# A nanobody against a Paenibacillus WYL domain

How do you hold on to a surface where oily side chains lie right beside charged ones? That was the problem posed by this WYL domain-containing protein from Paenibacillus, whose strands displayed valine, leucine and phenylalanine among several arginines. Covering nonpolar groups releases water, but covering a charge is costly unless it finds a partner.

The target sequence, possibly one domain of the protein, was: MVANMGRYAGRTVEIVYIDRHDRITQRTVVVLGVGDGEVQAFCLRKREPRRFKLDRILAVSVPGGRRTG

The starting nanobody was: QVQLQESGGGLVQAGGSLRLSCAASGNISSIILMGWYRQAPGKEREFVAGIDGSSPFYADSVKGRFTISRDNAKNTVYLQMNSLKPEDTAVYYCAAYDDLDLEMYWGQGTQVTVSS

In silico complex, binder last:
């Protein structure tokens, strides 16, 4: 489980996520904030907001740089 | 380098309205998102509203009451806050995301106080 997603606020990250159908997705997003057990984000590819449930986030990494863990 | 200057905060009674403004200047050609955050005393900063070009989006707590808009000619975003509640009391920060730097730039904040 990825803790303290608030530390990524304002940063571009890649989120690996498991959806309600147990499918794994990977999206590059700007993290907007964390609240109510969810991450609010803006998907850069689709140019639209998205919400990720914290307990379904499998991994987070910073693109083009060193991984943070 | 991006500079953000907020204005329009103040004291208002519950049920009232305020309009915040944020003017962006400097090297703004790569700004693809602008928006507003807020931070109440003793709480973490939270997202309020954002706009991608002309496409707005909102936190659930303000949806239907707040409207974000952008005047690209003036490089300015606005937050129209209606039906204000005491829980909206916070310092409101303008933010801009630069797609070249991959960074969020922040204003200095403007105080909004809603009395009951």
């Amino acid at each position: 489980m990825v803790a303290n997603m608030g530390r990524y606020a304002g940063r571009t990250v890649e989120i690996v996520y498991i959806d309600r159908h147990d499918r794994i997705t990977q999206r590059t997003v700007v993290v907007l904030g964390v609240g109510d057990g969810e991450v609010q984000a803006f998907c850069l590819r689709k140019r639209e907001p998205r919400r990720f449930k914290l307990d379904r986030i499998l991994a987070v990494s910073v693109p083009g740089g060193r991984r943070t863990g | 380098q991006v500079q953000l200057q907020e204005s329009g905060g103040g004291l208002v009674q519950a049920g009232g309205s305020l309009r915040l403004s944020c003017a962006a200047s400097g090297n703004i050609s790569s700004i693809i998102l602008m928006g507003w955050y807020r931070q109440a005393p003793g709480k973490e900063r939270e997202f309020v509203a954002g706009i991608d070009g002309s496409s707005p989006f909102y936190a659930d707590s303000v949806k239907g009451r707040f409207t974000i808009s952008r005047d690209n000619a003036k490089n300015t975003v606005y937050l129209q806050m209606n039906s204000l509640k005491p829980e909206d009391t916070a310092v409101y920060y303008c933010a801009a995301y630069d797609d070249l730097d991959l960074e969020m730039y922040w204003g200095q904040g403007t105080q909004v106080t809603v009395s009951s």

Every structure and binding effect you will meet here was computed, and none was observed at the bench. Numbering runs sequentially along each chain, without an antibody scheme. Each mutant was made from, and compared with, the best design so far, which I'll call the parent sequence.

## The CDR loops and the target's strands

We began with D101I in CDR3, where the binder's Asp101 had no lasting contact with the target. The predicted binding call was a gain, and the mutant became the parent sequence. Ile101 made no lasting contact either. Elsewhere, the binder's Ile32 settled against target Arg47, and its Lys63 no longer sat near the like-charged target Arg51. The benefit may have been indirect, since nothing at position 101 explained it.

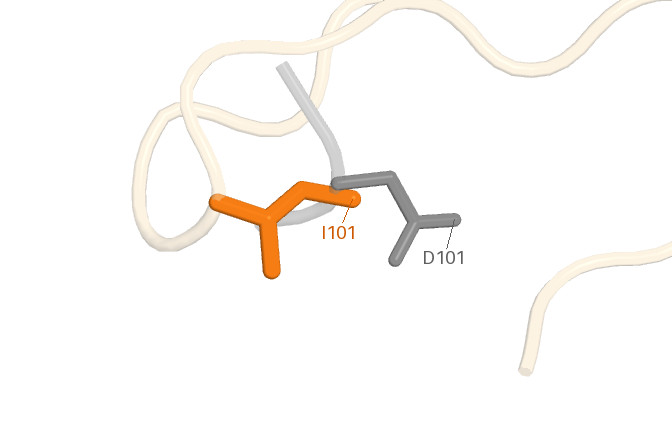
D101I, with no target residue near enough to draw; close-ups show old side chains in gray, new ones in orange and target residues in blue. Only one of the repeated predictions is pictured each time, with dashes for its possible hydrogen bonds; some don't hold up in repeat predictions, and the text doesn't count them.

Next came D52N, Y58F and E103D. The binder's Asp52 lay against target Phe42 and formed a salt bridge with Arg47, its Tyr58 made a backbone hydrogen bond to target Gln40, and its Glu103 grazed target Arg11. Predicted binding was essentially unaffected, so the parent sequence stayed. Asn52 traded the salt bridge for a hydrogen bond to Arg47's backbone, Phe58 kept its backbone bond, and Asp103 paired with Arg11. These exchanges may have roughly balanced.

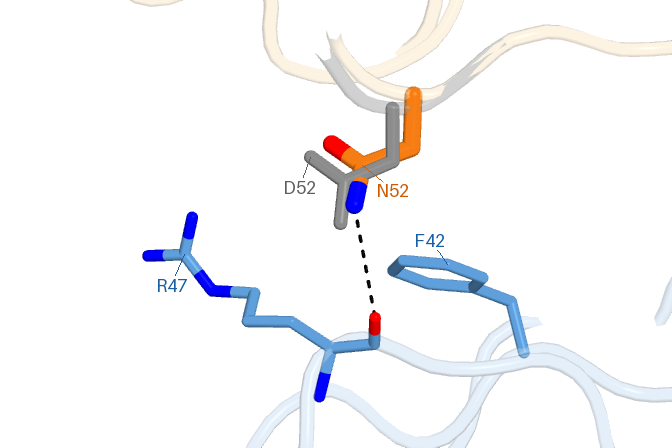
D52N beside target Phe42 and Arg47.

I32W and L33M changed CDR1, where the binder's Ile32 rested on target Arg47 and its Leu33 on target Phe42. When it came to this pair, predicted binding got far worse. The nanobody could not be placed with confidence. Perhaps tryptophan was too bulky, though methionine may have shared the blame.

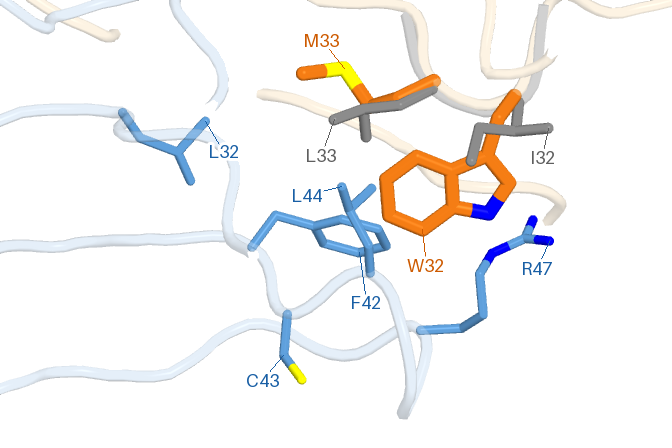
I32W and L33M laid onto the parent's pose, near target Leu32, Phe42, Leu44 and Arg47.

F57R replaced a CDR2 ring that nestled among the target's Leu32, Phe42 and Pro49. Compared with the parent sequence, it was predicted to reduce affinity greatly. No reliable binding geometry emerged. This single substitution suggested that the nonpolar patch was a poor home for a charge in place of the ring.

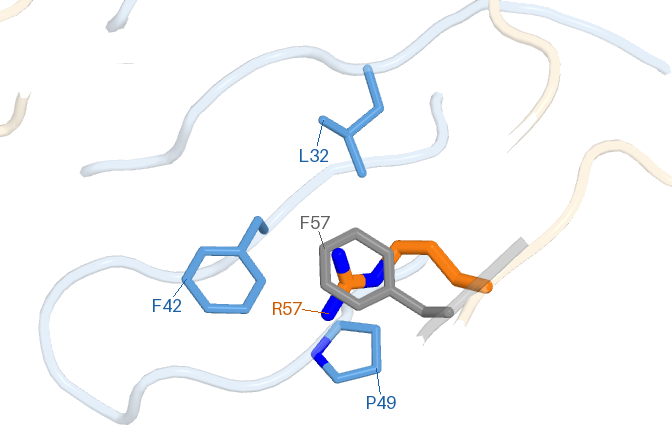
F57R with target Leu32, Phe42 and Pro49.

Back in CDR3, E103R and M104Q replaced the glutamate that brushed target Arg11 and a methionine lying over target Gly10. For this binder, the modelled association was strongly favored, and both substitutions were carried forward. The pose shifted. Arg103 had no steady partner, while Gln104 lay against Arg11 and hydrogen-bonded to the backbone of target Thr12. The binder's Ile32 and Leu33 also reached target Leu44 and Val30, respectively. An amide satisfying a strand's backbone was an attractive explanation, but neither substitution was tested alone.

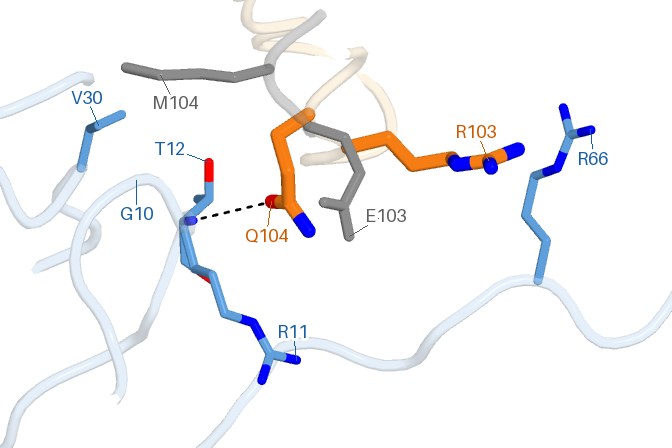
M104Q and E103R near target Gly10, Arg11, Thr12 and Val30.

## Around the target's Phe42

D52E, F57D and R103S came together. The binder's Asp52 touched target Phe42 and Arg47, its Phe57 covered the nonpolar patch, and its Arg103 had no steady partner. The computed binding call was a loss. Glu52 kept Phe42 but lost the salt bridge, Asp57 hydrogen-bonded to target Gln40, and Ser103 skimmed target Thr12. One new hydrogen bond probably could not repay the lost nonpolar contact.

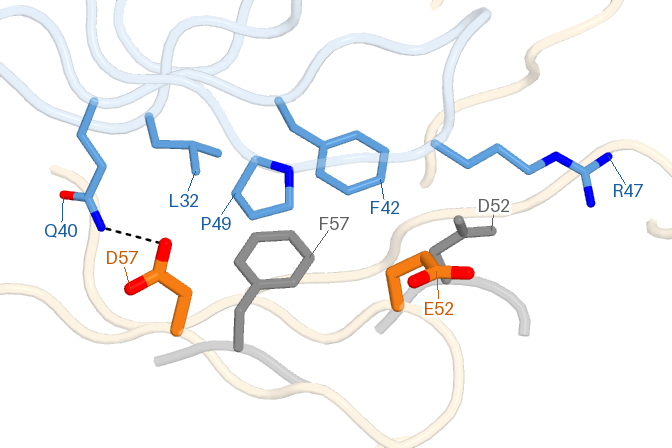
F57D and D52E with target Leu32, Gln40, Phe42, Arg47 and Pro49.

Then we examined D52V, F57L and L102F. Binder Asp52 and Phe57 had those same contacts, while binder Leu102 lay against the target's Thr12, Thr28 and Pro63. Predicted binding was sharply diminished, and the complex had no trustworthy arrangement. All three newcomers were hydrophobic, so oiliness alone seemed insufficient, though no single culprit could be named.

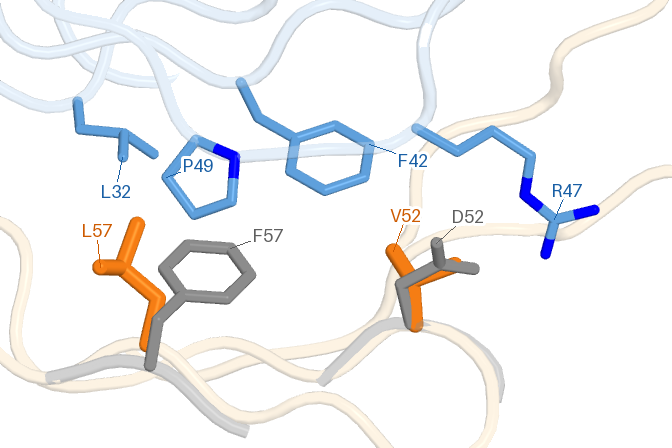
F57L and D52V laid onto the parent's pose, near target Leu32, Phe42, Arg47 and Pro49.

L33H and F57E altered two binder residues that shared target Phe42, with Leu33 also touching target Val30. With these, predicted binding got much worse. The model could not settle on a placement, plausibly because two polar groups now faced a nonpolar surface.

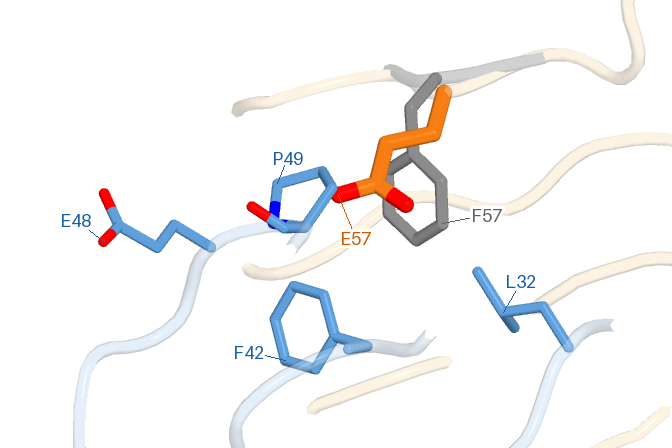
F57E laid onto the parent's pose, near target Leu32, Phe42, Glu48 and Pro49.

## CDR3 between the target's Thr12 and Leu44

L102Q, on its own, replaced the binder leucine that met target Thr12, Thr28 and Pro63. It was predicted to lower affinity steeply. The pose shifted and Gln102 only grazed Thr12. The binder's Tyr97 lost its hold on target Gly10, and its Ile32 left target Leu44. In this setting, glutamine apparently gave up leucine's packing and got little back.

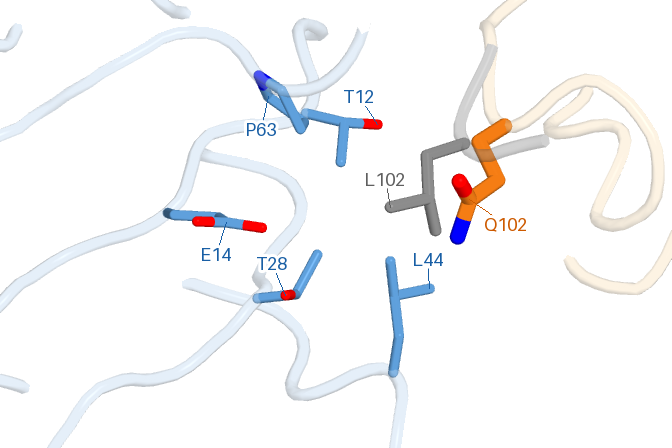
L102Q with target Thr12, Glu14, Thr28, Leu44 and Pro63.

The next mutant combined L33Y, Y97L and L102F. Binder Leu33 and Leu102 had the contacts just described, and binder Tyr97 touched target Val30 and Gly10, hydrogen-bonding to the glycine's backbone. The modelled association was strongly disfavored. The nanobody took a different pose, with Tyr33 on target Leu32, Leu97 on target Val30 and Phe42, and Phe102 on target Phe42, Leu44 and Arg47. The two new rings may not have fitted the earlier arrangement.

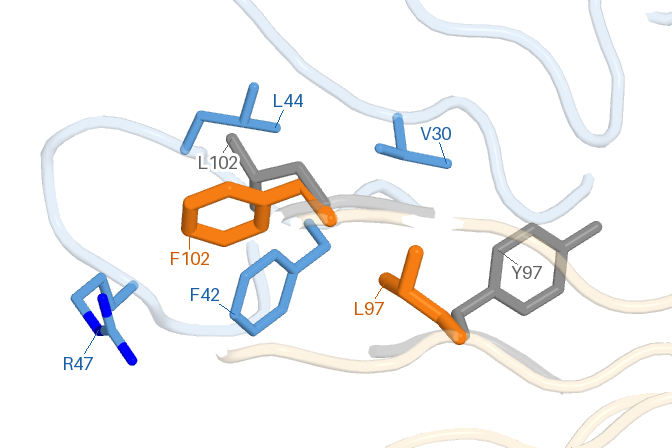
L102F and Y97L near target Val30, Phe42, Leu44 and Arg47, with the old binder laid onto the new pose.

Now take Y97L, L100R and L102Q. Again the binder's Tyr97 held target Gly10 and Val30 and its Leu102 met target Thr12, Thr28 and Pro63, while its Leu100 had no regular contact. The predicted call was a gain, and all three entered the parent sequence. In a shifted pose, Leu97 lay across target Val30, Phe42 and Leu44. Gln102 touched Leu44 and made a backbone hydrogen bond to Thr12, and Arg100 stayed free. The binder's Asp99 gained a salt bridge with target Arg47, and its Gln104 bonded to Gly10's backbone.

Notice that L102Q had been predicted to hurt when made alone. Its new neighbors presumably let the loop sit differently, so the credit belonged to the combination.

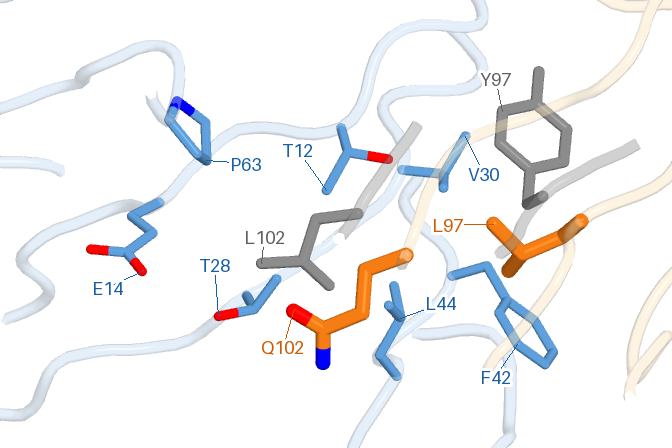
Y97L and L102Q with target Thr12, Thr28, Val30, Phe42, Leu44 and Pro63.

## The nonpolar patch and the target's Arg47

We then examined I32Y, F57L and R103E. The binder's Ile32 leaned on target Arg47, its Phe57 still covered the patch, and its Arg103 now brushed target Thr12 and Pro63. Predicted binding was diminished. Tyr32 touched target Phe42 as well as Arg47, and Glu103 skimmed Thr12, but Leu57 reached only target Leu32. Leucine probably covered too little of the patch.

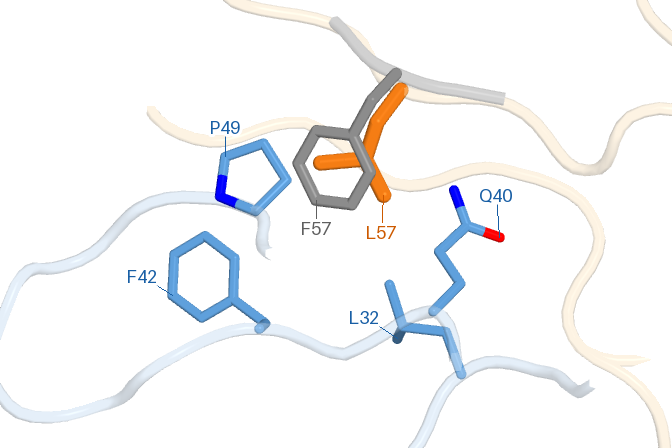
F57L with target Leu32, Gln40, Phe42 and Pro49.

I32S and L33T put small hydroxyl-bearing residues where the binder's Ile32 met target Arg47 and its Leu33 met target Phe42. Here predicted binding got far worse, and no dependable pose was found. The shorter, more polar pair likely offered too little surface for packing.

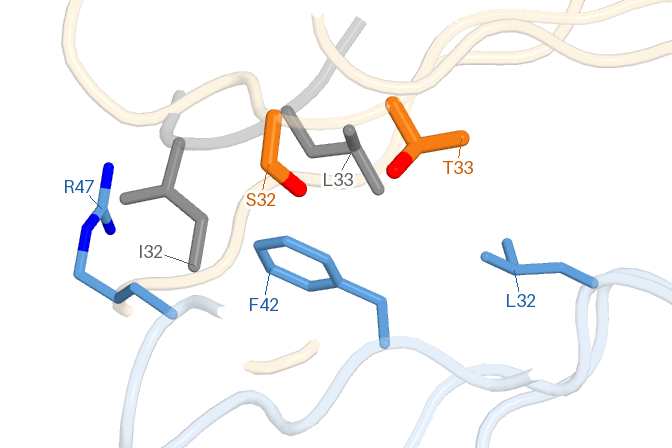
I32S and L33T near target Leu32, Phe42 and Arg47.

F57W, L97I and D99E were chemically conservative. They changed the binder's ring on the patch, its leucine across target Val30, Phe42 and Leu44, and its aspartate paired with target Arg47. Together they were predicted to cut affinity severely, and the docking became uncertain. Exact shape and reach may have mattered at one or more of these positions.

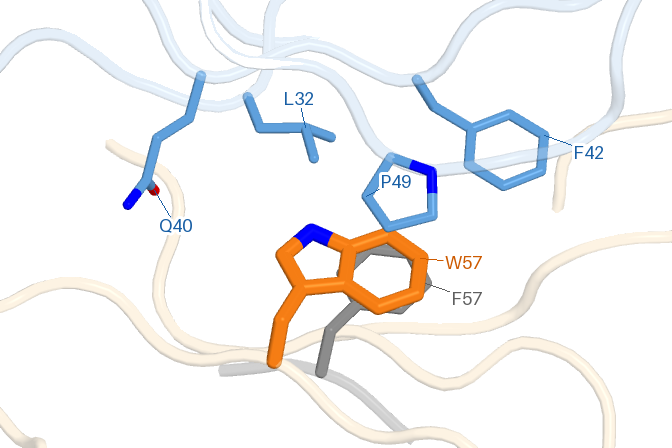
F57W with target Leu32, Gln40, Phe42 and Pro49.

I32L, F57V and R103Y revisited the binder's contacts with target Arg47, the patch, and the fringe at target Thr12 and Pro63. For this mutant, the computed association was heavily disfavored, with no convincing placement. Valine was probably too small to stand in for the ring, although the other substitutions may have contributed.

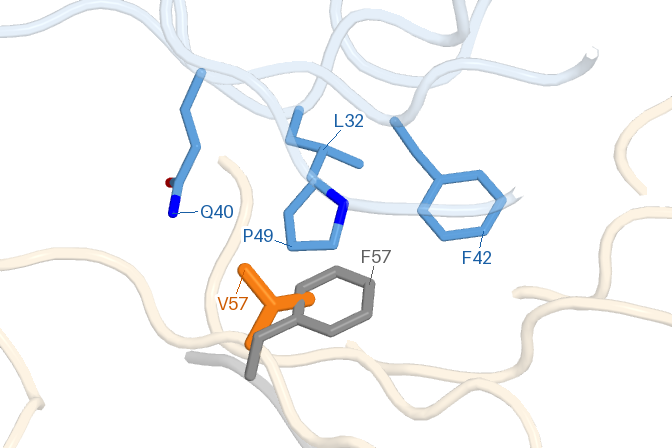
F57V with target Leu32, Gln40, Phe42 and Pro49.

## The rim of the interface

D52G and R103E changed the binder's Asp52, which by now touched only target Phe42, and its lightly engaged Arg103. The predicted call was no real change, and the parent sequence was kept. Gly52 lost the contact, and Glu103 just reached target Thr12. Neither side chain seemed essential, which suggested that the earlier loss involving R103E came from I32Y or F57L.

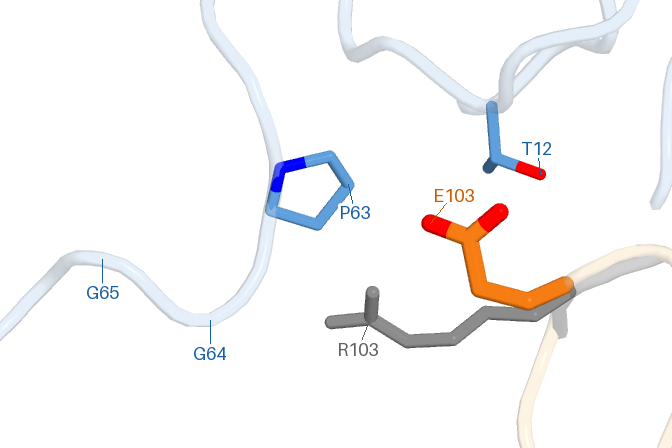
R103E near target Thr12, Pro63, Gly64 and Gly65.

S55R was examined next, at a CDR2 serine with no persistent target contact. Predicted binding was about the same, so it was not adopted. Arg55 only grazed the target's Glu48 and Pro49. An opposite charge nearby, without a salt bridge, apparently bought little.

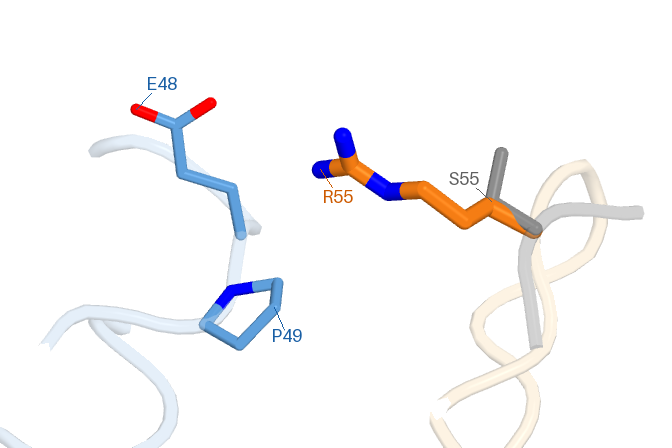
S55R beside target Glu48 and Pro49.

Q102Y replaced the binder glutamine that touched target Leu44 and bonded through its backbone to target Thr12. With this substitution, predicted binding got much worse. Yet Tyr102 kept both interactions and added target Thr28. The contacts did not explain the loss, though a rigid ring may have strained the loop.

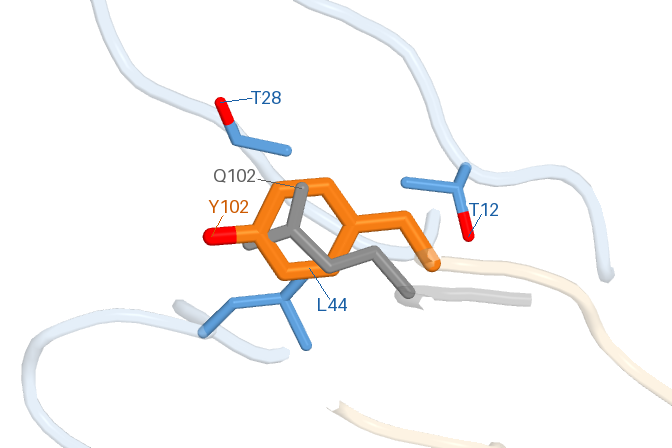
Q102Y with target Thr12, Thr28 and Leu44.

## The whole interface

The best design carried Y97L, L100R, D101I, L102Q, E103R and M104Q, all in CDR3. It was predicted to bind far better than the starting nanobody, although its modelled interface was only moderately confident.

Its sequence was: QVQLQESGGGLVQAGGSLRLSCAASGNISSIILMGWYRQAPGKEREFVAGIDGSSPFYADSVKGRFTISRDNAKNTVYLQMNSLKPEDTAVYYCAALDDRIQRQYWGQGTQVTVSS

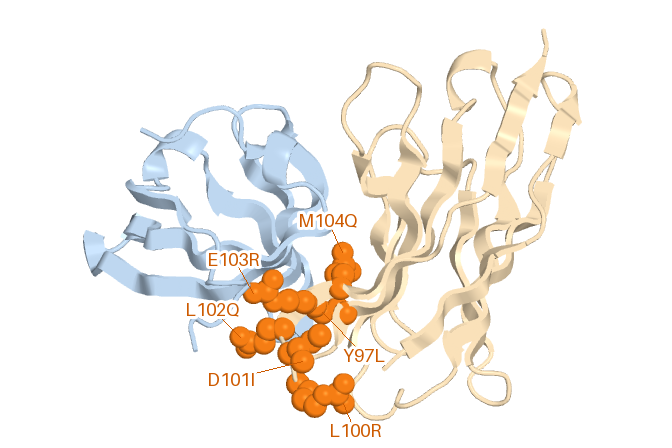
The final complex, with the target pale blue, the binder pale orange and side chains that differ from the start as orange spheres.

So what did this target want? The predictions favored nonpolar coverage around its Phe42, supplied by the binder's Phe57, Leu33 and Leu97, with Ile32 against target Arg47. Every mutant that replaced Phe57, Ile32 or Leu33 fared worse, though only F57R was tested alone. Framework residues extended the interface, with binder Phe47 on target Leu32 and binder Tyr37 and Trp106 on target Gly10.

Around that core, the favored design placed polar partners. The binder's Gln104 and the backbone of its Gln102 hydrogen-bonded to target Gly10 and Thr12, respectively, and its Asp99 and Asp60 paired with target Arg47 and Arg51. Binder positions 52, 55 and 103 looked more forgiving.

The predictions argued against charges at binder position 57, small polar residues at 32 and 33 together, and aromatic rings at 102. They also favored treating CDR3 as a unit, since glutamine at 102 paid off only when its neighbors changed with it.